# Reading an antibody Fv interface on Holo-[acyl-carrier-protein] synthase, one mutation at a time

The target is Holo-[acyl-carrier-protein] synthase.

Target sequence: MRREAFLESAIDCKSIAYNTAVLETGVDIVEIQRVAELAQRYGERFGQRVFGPEEWQTFRGRPHSLAARFAAKEAVIKALGSPNMALHEIRVVRVPGARPEVELVGRAHQRAEELGVRRVALSISHSHEYAVAVAVLERGPGVDRS

Starting design, an antibody Fv with each chain numbered sequentially from 1: VH: QVQLQQSDAELVKPGASVKISCKASGYDVTLFPMHWAKQKPEQGLEWIGYISFDSGRTKYNEKFKGKATLTADKSSSTAYMQLNSLTSEDSAVYFCKRGLEGHWGQGTTLTVSS VL: DIQMTQSPASLSVSVGETVTITCRASENISDYLAWYQQKQGKSPQLLVYAASSLKDGVPSRFSGSGSGTQYSLKINSLQSEDFGSYYCQHVYRTPYTFGGGTRLEIK

Modelled complex:
Amino acid sequence: MRREAFLESAIDCKSIAYNTAVLETGVDIVEIQRVAELAQRYGERFGQRVFGPEEWQTFRGRPHSLAARFAAKEAVIKALGSPNMALHEIRVVRVPGARPEVELVGRAHQRAEELGVRRVALSISHSHEYAVAVAVLERGPGVDRS
Amino acid sequence: QVQLQQSDAELVKPGASVKISCKASGYDVTLFPMHWAKQKPEQGLEWIGYISFDSGRTKYNEKFKGKATLTADKSSSTAYMQLNSLTSEDSAVYFCKRGLEGHWGQGTTLTVSS
Amino acid sequence: DIQMTQSPASLSVSVGETVTITCRASENISDYLAWYQQKQGKSPQLLVYAASSLKDGVPSRFSGSGSGTQYSLKINSLQSEDFGSYYCQHVYRTPYTFGGGTRLEIK
């Protein structure tokens, strides 16, 4: 579900700057039991690789929370549109009563800089069996590195 | 392109307060928290804390709790750090930086006169 | 707090030499490490992120390596513009502490 390239190519080949925001989207759905099984099988190695220290210590043993955060990280990576970043580089931060936020490090941080990302909106939901996350990022018409 | 313009150097008396500003120009203010660091002339860097432009959420190095107060104004794309009860130990160059691994401001030299 | 022990504190070398700067973390930081260069009177500039990834535009003579608690920045064939100060910083968890720095001077 990536429409950014089509919109840019359809608008103008001369690259006229209209101060227009560009939206990039990512969606991910994950089976909660599968995340729970990975966490049980690989323990700290899985936790550090996917969540990093703060998220893992807080949410290990809480499979719905782990799956939701896993889906959120995947959705954000898809919206950033680069294969060269790790899940732990997207840190999901939640303040009670507020929308989830992300904190980016490493390659994820550098990719967001390259795209000129202004905001990331993140929404997360789950059922008994699945977690789903939607990420929408807004970037300016700025730097094009394609 | 991202630029972080900090307020001018300050010369202040012990016991006073100062408010250092960091204006982000360009396009990327809300995603990346504004981080702050302290560098004394002969010493290294210390991380002070960060503030989110979007939510106003802050995190502080415990060493700077009570000393530094971080605020931000989304509409002007400006972050602020207030330093209270100044002593000579607060004389340093203070930097803002965009996110954990982003661009740095030019630095603001604070001198607390004896 | 995670303590970052950076060595050496200063180093006097000639152009063309190879330099290695090390950072030791008091606990495993899982490659959550950045290296910065700061020239006199200037702001720090990112050289390496994620322990070993080179920031775009940084010359290939710079390289980062290491894992766990032990990390290194290597500069091959030192150039005159490489003199200045170098800092590591972990980005593992707050507070995001810096190493004590390495001043690289012309011999």

Every structure and binding outcome here is computed from modeled complexes of target and binder; none has been measured.

## 1. VH threonine 30 to aspartate, VL serine 30 to leucine

The starting design is the first reference. In CDR-H1, VH Thr30 hydrogen-bonds to the backbone of the target's Arg118. In CDR-L1, VL Ser30 has no steady contact. If both mutations were adopted, would they be worth keeping for binding?

Yes, binding is predicted to improve, and both carry forward. VH Asp30 only grazes Arg118, but nearby VH Asp28 now packs against it, while VL Leu30 packs on the target's Gln48. Acidic side chains plausibly suit a patch containing Arg118 and Arg119, though the pair can't be credited separately.

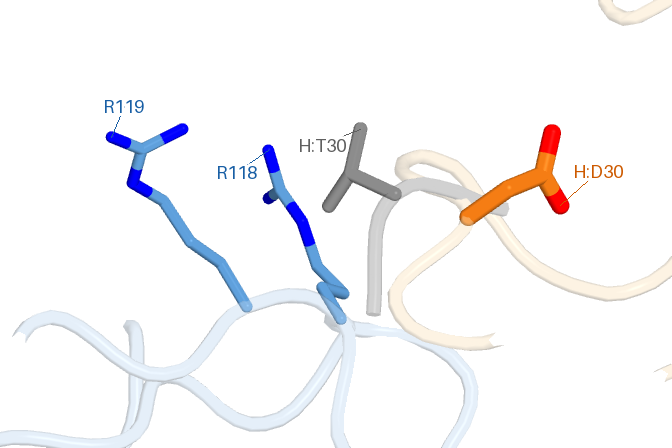
Close-up of VH threonine 30 to aspartate, with the old side chain gray, the new one orange and the target's Arg118 and Arg119 blue. In every panel, a dashed line is a polar contact in that particular model; the discussion ignores those that don't recur across predictions.

## 2. VH arginine 98 to asparagine, VL alanine 50 to lysine

VH Arg98, in CDR-H3, forms a salt bridge with the target's Glu113. VL Ala50, in CDR-L2, lightly touches Glu89, Gly106 and Arg107. What do these mutations do to target engagement?

Probably much weaker engagement, by prediction, so the reference stands. The model finds no dependable placement for this candidate, leaving no new contacts to read. Asparagine is uncharged and can't replace the salt bridge, which may contribute; the lysine's share is unknown.

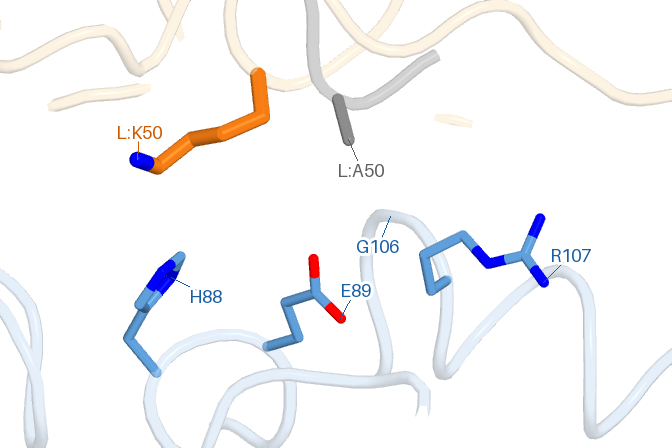
Close-up of VL alanine 50 to lysine beside the target's His88, Glu89, Gly106 and Arg107.

## 3. VH arginine 57 to lysine, VL alanine 50 to asparagine

VH Arg57, in CDR-H2, packs on the target's Val93 and forms a salt bridge with Glu101. VL Ala50 still makes only light contact. Judge this candidate: does predicted binding drop?

Yes, it drops sharply, and the reference is unchanged. Again the model offers no reliable pose. Lysine keeps arginine's positive charge, so charge alone doesn't account for the result, and the contacts don't say which mutation matters.

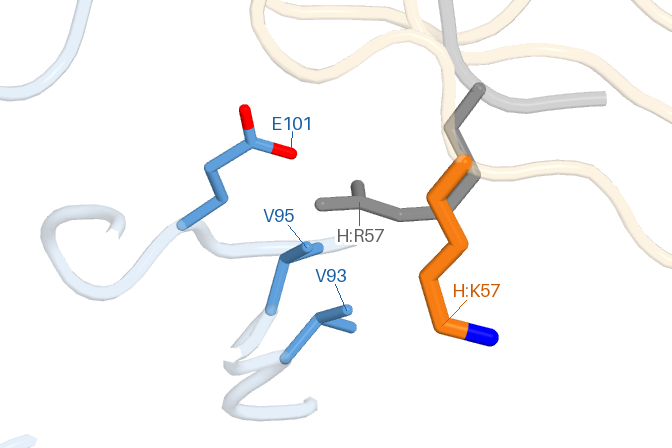
Close-up of VH arginine 57 to lysine beside the target's Val93, Val95 and Glu101.

## 4. VH leucine 100 to histidine

VH Leu100, in CDR-H3, packs on the target's Glu103 and Val105. If histidine took its place, would the mutation be worth keeping?

Yes, binding is predicted to improve greatly, and His100 joins the reference. It hydrogen-bonds to Glu103 and still packs on Val105. Elsewhere, VH Asp30 gains a salt bridge with Arg119, and VH Leu31 packs on Leu104. A likely reason is that histidine offers acidic Glu103 a polar partner, which leucine can't.

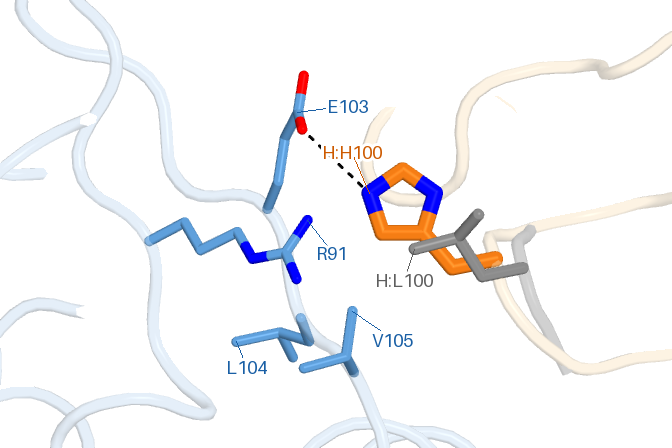
Close-up of VH leucine 100 to histidine beside the target's Arg91, Glu103, Leu104 and Val105.

## 5. VL alanine 50 to glutamate, VL tyrosine 96 to isoleucine

VL Ala50 lightly touches Glu89, Gly106 and Arg107 of the target. VL Tyr96, in CDR-L3, hydrogen-bonds to Arg91. Predict the consequence of changing both.

Probably far weaker engagement; neither mutation is kept. No trustworthy pose emerges. Isoleucine's side chain can't hydrogen-bond to Arg91 as tyrosine's does, which may be part of the cost, but the glutamate changes at the same time.

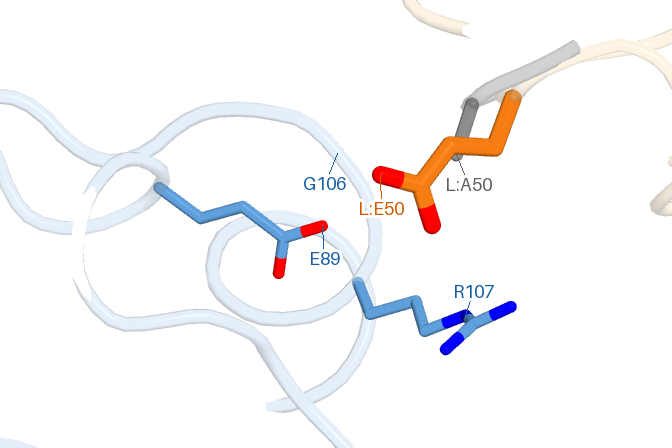
Close-up of VL alanine 50 to glutamate beside the target's Glu89, Gly106 and Arg107.

## 6. VL valine 91 to glutamine

VL Val91, in CDR-L3, hydrogen-bonds to the target's Arg91 through its own backbone. Does predicted binding drop when only its side chain changes?

Yes, it drops, though less severely than in the worst cases so far, and valine stays. Gln91 keeps the backbone bond and packs on Val105, but VH His100 loses its hydrogen bond to Glu103. One plausible reason is that a longer, polar side chain suits the space beside Val105 poorly.

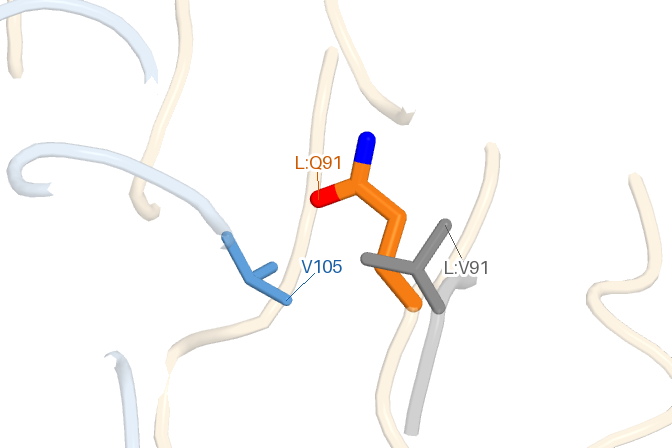
Close-up of VL valine 91 to glutamine beside the target's Val105.

## 7. VH glycine 102 to threonine

VH Gly102, in CDR-H3, just brushes the target's His109. Would threonine here be worth keeping for binding?

No, binding is predicted to decline severely, and glycine remains. Thr102 does gain contacts: it packs on His109 and Glu113 and hydrogen-bonds to Glu113. Yet VH Tyr50 and Arg57 both lose their contacts with Glu103. The added bulk may disturb its neighbors, so the new contacts don't pay for those lost.

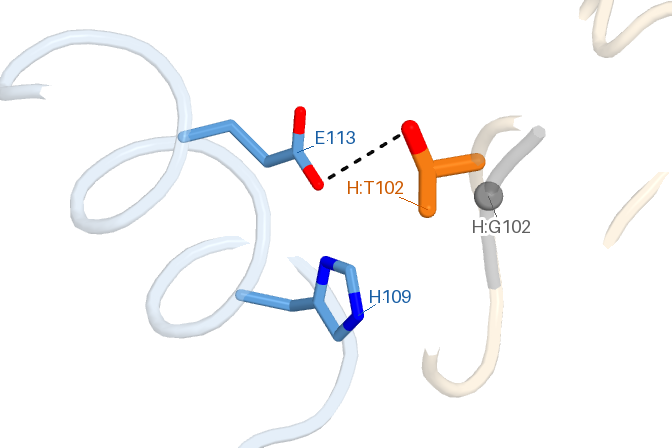
Close-up of VH glycine 102 to threonine beside the target's His109 and Glu113.

## 8. VH glutamate 101 to valine, VL arginine 93 to asparagine

VH Glu101, in CDR-H3, packs on the target's Val105, and its side chain hydrogen-bonds to the backbone of Gly106. Its own backbone bonds to His109. VL Arg93, in CDR-L3, packs on Glu54. What follows for target engagement if both change?

Probably much weaker engagement in the model, and the reference holds. The candidate has no dependable pose. Valine's side chain can't make the hydrogen bond to Gly106, a possible cause, though the VL mutation isn't ruled out.

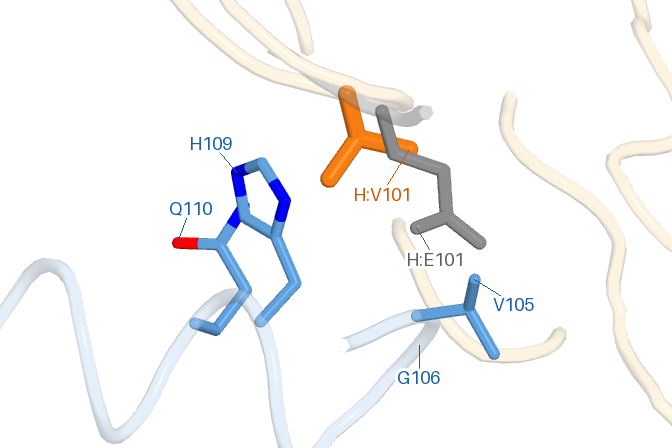
Close-up of VH glutamate 101 to valine beside the target's Val105, Gly106, His109 and Gln110.

## 9. VH arginine 57 to phenylalanine, VL tyrosine 49 to serine

VH Arg57 now packs on the target's Val93 and Val95 and forms salt bridges with Glu101 and Glu103. VL Tyr49, a framework residue, packs on Gly106, Arg107 and Gln110. Does predicted binding drop with both replaced?

Yes, by a wide margin, and both original residues stay. The model can't place this candidate confidently. Serine is far smaller than tyrosine and probably can't cover the same surface, but the phenylalanine may also matter.

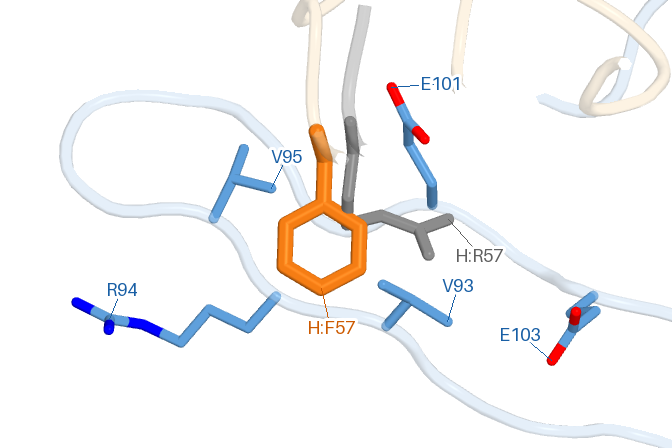
Close-up of VH arginine 57 to phenylalanine beside the target's Val93, Arg94, Val95, Glu101 and Glu103.

## 10. VL tyrosine 92 to valine, VL arginine 93 to isoleucine

Both residues sit in CDR-L3. VL Tyr92 packs on the target's Pro53 and hydrogen-bonds to Arg91 through its backbone; VL Arg93 packs on Glu54. Would this pair be worth adopting?

Not especially; predicted binding barely changes, and the pair isn't adopted. Val92 keeps both of tyrosine's contacts, and Ile93 still packs on Glu54. That continuity probably explains the small effect, even though VH Asp30 loses its salt bridge with Arg119.

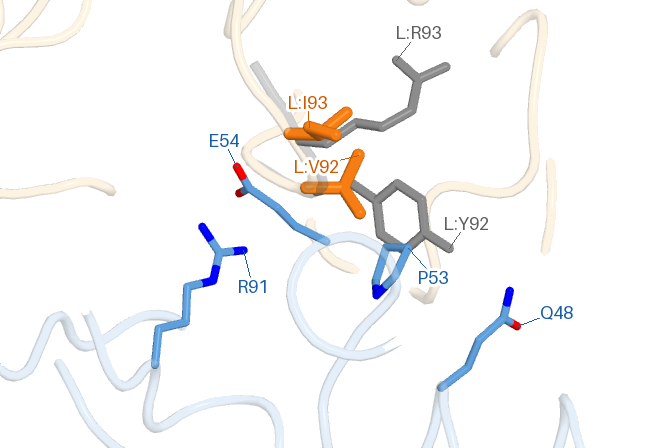
Close-up of VL tyrosine 92 to valine and VL arginine 93 to isoleucine beside the target's Gln48, Pro53, Glu54 and Arg91.

## 11. VH leucine 31 to alanine, VH serine 55 to lysine

VH Leu31, in CDR-H1, packs on the target's Leu104, Val117 and Val120, and shares a backbone-to-backbone hydrogen bond with Arg118. VH Ser55, in CDR-H2, hydrogen-bonds to Glu101. Predict the effect on engagement.

Probably far weaker engagement, so neither mutation is carried forward. Ala31 keeps the backbone bond but loses the packing on all three hydrophobic residues, while Lys55 only grazes Glu101. Alanine is likely too small to fill leucine's place, though lysine may share the blame.

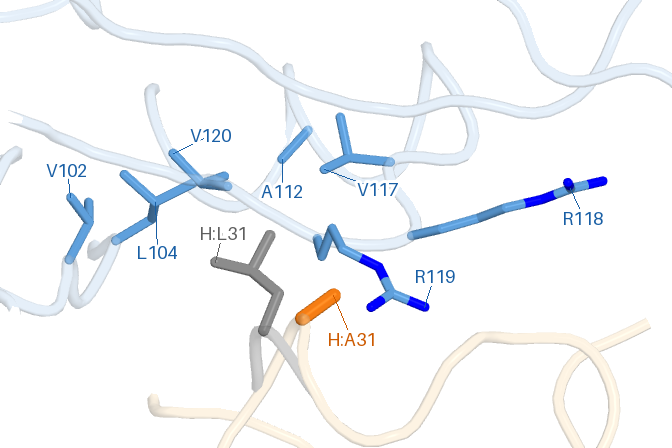
Close-up of VH leucine 31 to alanine beside the target's Val102, Leu104, Ala112, Val117, Arg118, Arg119 and Val120.

## 12. VH aspartate 30 to glutamate, VH phenylalanine 32 to tyrosine

In CDR-H1, VH Asp30 forms a salt bridge with the target's Arg119, and VH Phe32 packs on His109 and Ala112. Both replacements are close relatives. Does predicted binding drop?

Yes, heavily, and the reference keeps Asp30 and Phe32. Glu30 retains the salt bridge. Tyr32 hydrogen-bonds to the backbone of Val117 but no longer packs on Ala112, and VH Leu31 loses its backbone bond with Arg118. These losses may contribute, but the contacts don't fully explain so large a fall.

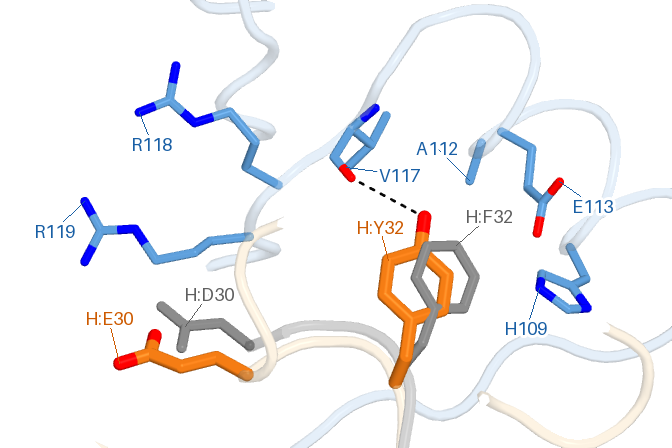
Close-up of VH aspartate 30 to glutamate and phenylalanine 32 to tyrosine beside the target's His109, Ala112, Glu113, Val117, Arg118 and Arg119.

## 13. VH glutamate 101 to arginine, VL lysine 55 to arginine

VH Glu101 packs on the target's Val105 and hydrogen-bonds to the backbone of Gly106. VL Lys55, in CDR-L2, hydrogen-bonds to Gln110 and forms a salt bridge with Glu113. Would these two arginines be worth keeping?

No, binding is predicted to decline steeply, and the reference is untouched. No reliable pose appears. At VH 101 the charge flips from negative to positive, a plausible problem, whereas VL 55 keeps its charge. Still, the two effects aren't separated.

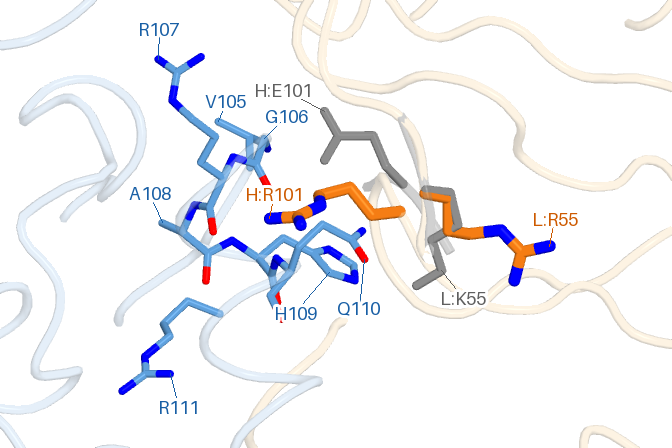
Close-up of VH glutamate 101 to arginine and VL lysine 55 to arginine, laid onto the earlier design's pose, beside target residues Val105 through Arg111.

## 14. VH aspartate 54 to glutamine, VL tyrosine 32 to serine

VH Asp54, in CDR-H2, sits near the target's Glu101, which has the same negative charge. VL Tyr32, in CDR-L1, hydrogen-bonds to His88 and packs on His88 and Val105. What happens to engagement when both change?

Probably stronger engagement, by prediction, and both mutations enter the reference. Gln54 packs on Glu101, while Ser32 barely reaches His88. Removing the like-charge clash at VH 54 is a likely benefit, apparently outweighing the contacts lost in VL, but the pair was only tried together.

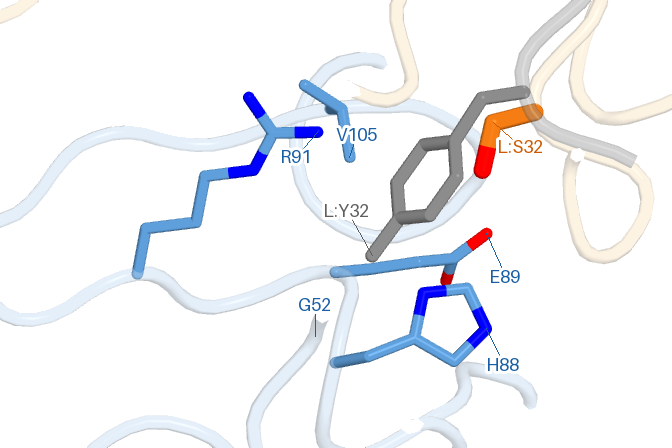
Close-up of VL tyrosine 32 to serine beside the target's Gly52, His88, Glu89, Arg91 and Val105.

## 15. VH arginine 57 to tyrosine, VL tyrosine 92 to serine

VH Arg57 packs on the target's Val93 and forms salt bridges with Glu101 and Glu103. VL Tyr92 packs on Pro53, hydrogen-bonds to Gln48, and bonds to Arg91 through its backbone. Does predicted binding drop?

No, it holds roughly steady, and the reference stays as it is. Tyr57 loses the salt bridges but packs on Val93 and Val95. Ser92 keeps only the backbone bond, while VL Thr94 gains hydrogen bonds to Glu54. The aromatic packing and these gains may offset the losses.

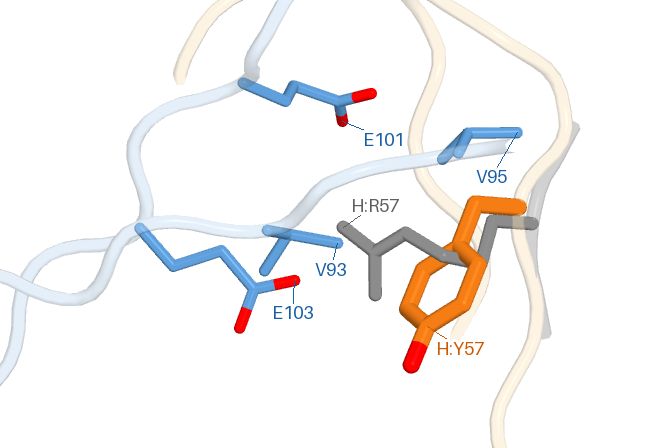
Close-up of VH arginine 57 to tyrosine beside the target's Val93, Val95, Glu101 and Glu103.

## 16. VL serine 32 to alanine, VL threonine 94 to serine

VL Ser32, in CDR-L1, barely meets the target's His88, and VL Thr94, in CDR-L3, only skims Glu54. If both changed, would the result be worth keeping?

Not especially; predicted binding is about the same, and neither is adopted. Ala32 has no steady contact, and Ser94 bonds to Glu54 through its backbone. Both are small changes at lightly used positions, which probably explains the muted effect.

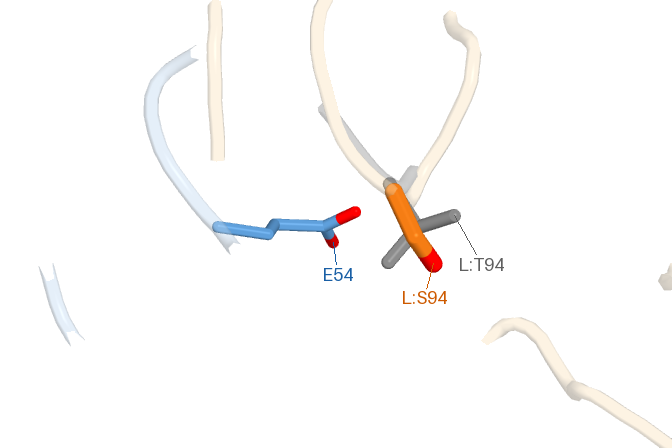
Close-up of VL threonine 94 to serine beside the target's Glu54.

## The best design

The overall best is the reference from candidate 14. It carries VH Asp30, Gln54 and His100, with VL Leu30 and Ser32, and is predicted to bind far better than the starting design.

Final design: VH: QVQLQQSDAELVKPGASVKISCKASGYDVDLFPMHWAKQKPEQGLEWIGYISFQSGRTKYNEKFKGKATLTADKSSSTAYMQLNSLTSEDSAVYFCKRGHEGHWGQGTTLTVSS VL: DIQMTQSPASLSVSVGETVTITCRASENILDSLAWYQQKQGKSPQLLVYAASSLKDGVPSRFSGSGSGTQYSLKINSLQSEDFGSYYCQHVYRTPYTFGGGTRLEIK

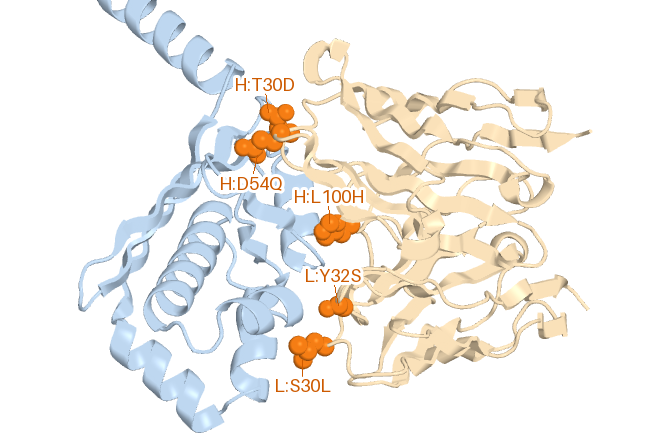
The whole final complex, with the target pale blue, the binder pale orange and the side chains that differ from the start shown as orange spheres.

## What this target wants from a binder

The clearest lessons come from mutations tried alone. The predictions favor histidine at VH 100, where it can hydrogen-bond to Glu103 and pack on Val105. They favor glycine at VH 102, where threonine's extra contacts don't help, and valine at VL 91 rather than longer, polar glutamine.

Other lessons keep some doubt, because mutations came in pairs. Around Arg118 and Arg119, an acidic VH 30 looks suitable, with aspartate the safer choice over glutamate. VH 31 seems to want a leucine-sized hydrophobic side chain, and VH 32 phenylalanine. VH 101 probably needs its glutamate: both valine and arginine appear in candidates that fall badly. Near the target's Glu101, uncharged glutamine at VH 54 looks preferable to aspartate.

VH 57 resists a simple charge rule. Lysine and phenylalanine appear in failing pairs, yet tyrosine appears in one that holds steady; arginine or tyrosine is the cautious choice. VH Arg98, opposite Glu113, is also best kept.

In VL, small alanine at 50 is favored, since lysine, asparagine and glutamate all appear in poor candidates. Tyr49, Lys55 and Tyr96 are sensible to preserve, though none was tested alone. Positions 92 and 93 look more forgiving: valine or serine at 92 and isoleucine at 93 occur in candidates that hold steady. Leucine at 30 and a small residue at 32 are compatible with the best predictions.

Above all, avoid placing negative charge beside the target's glutamates, adding bulk where the fit is close, or counting new contacts without checking what the neighbors lose.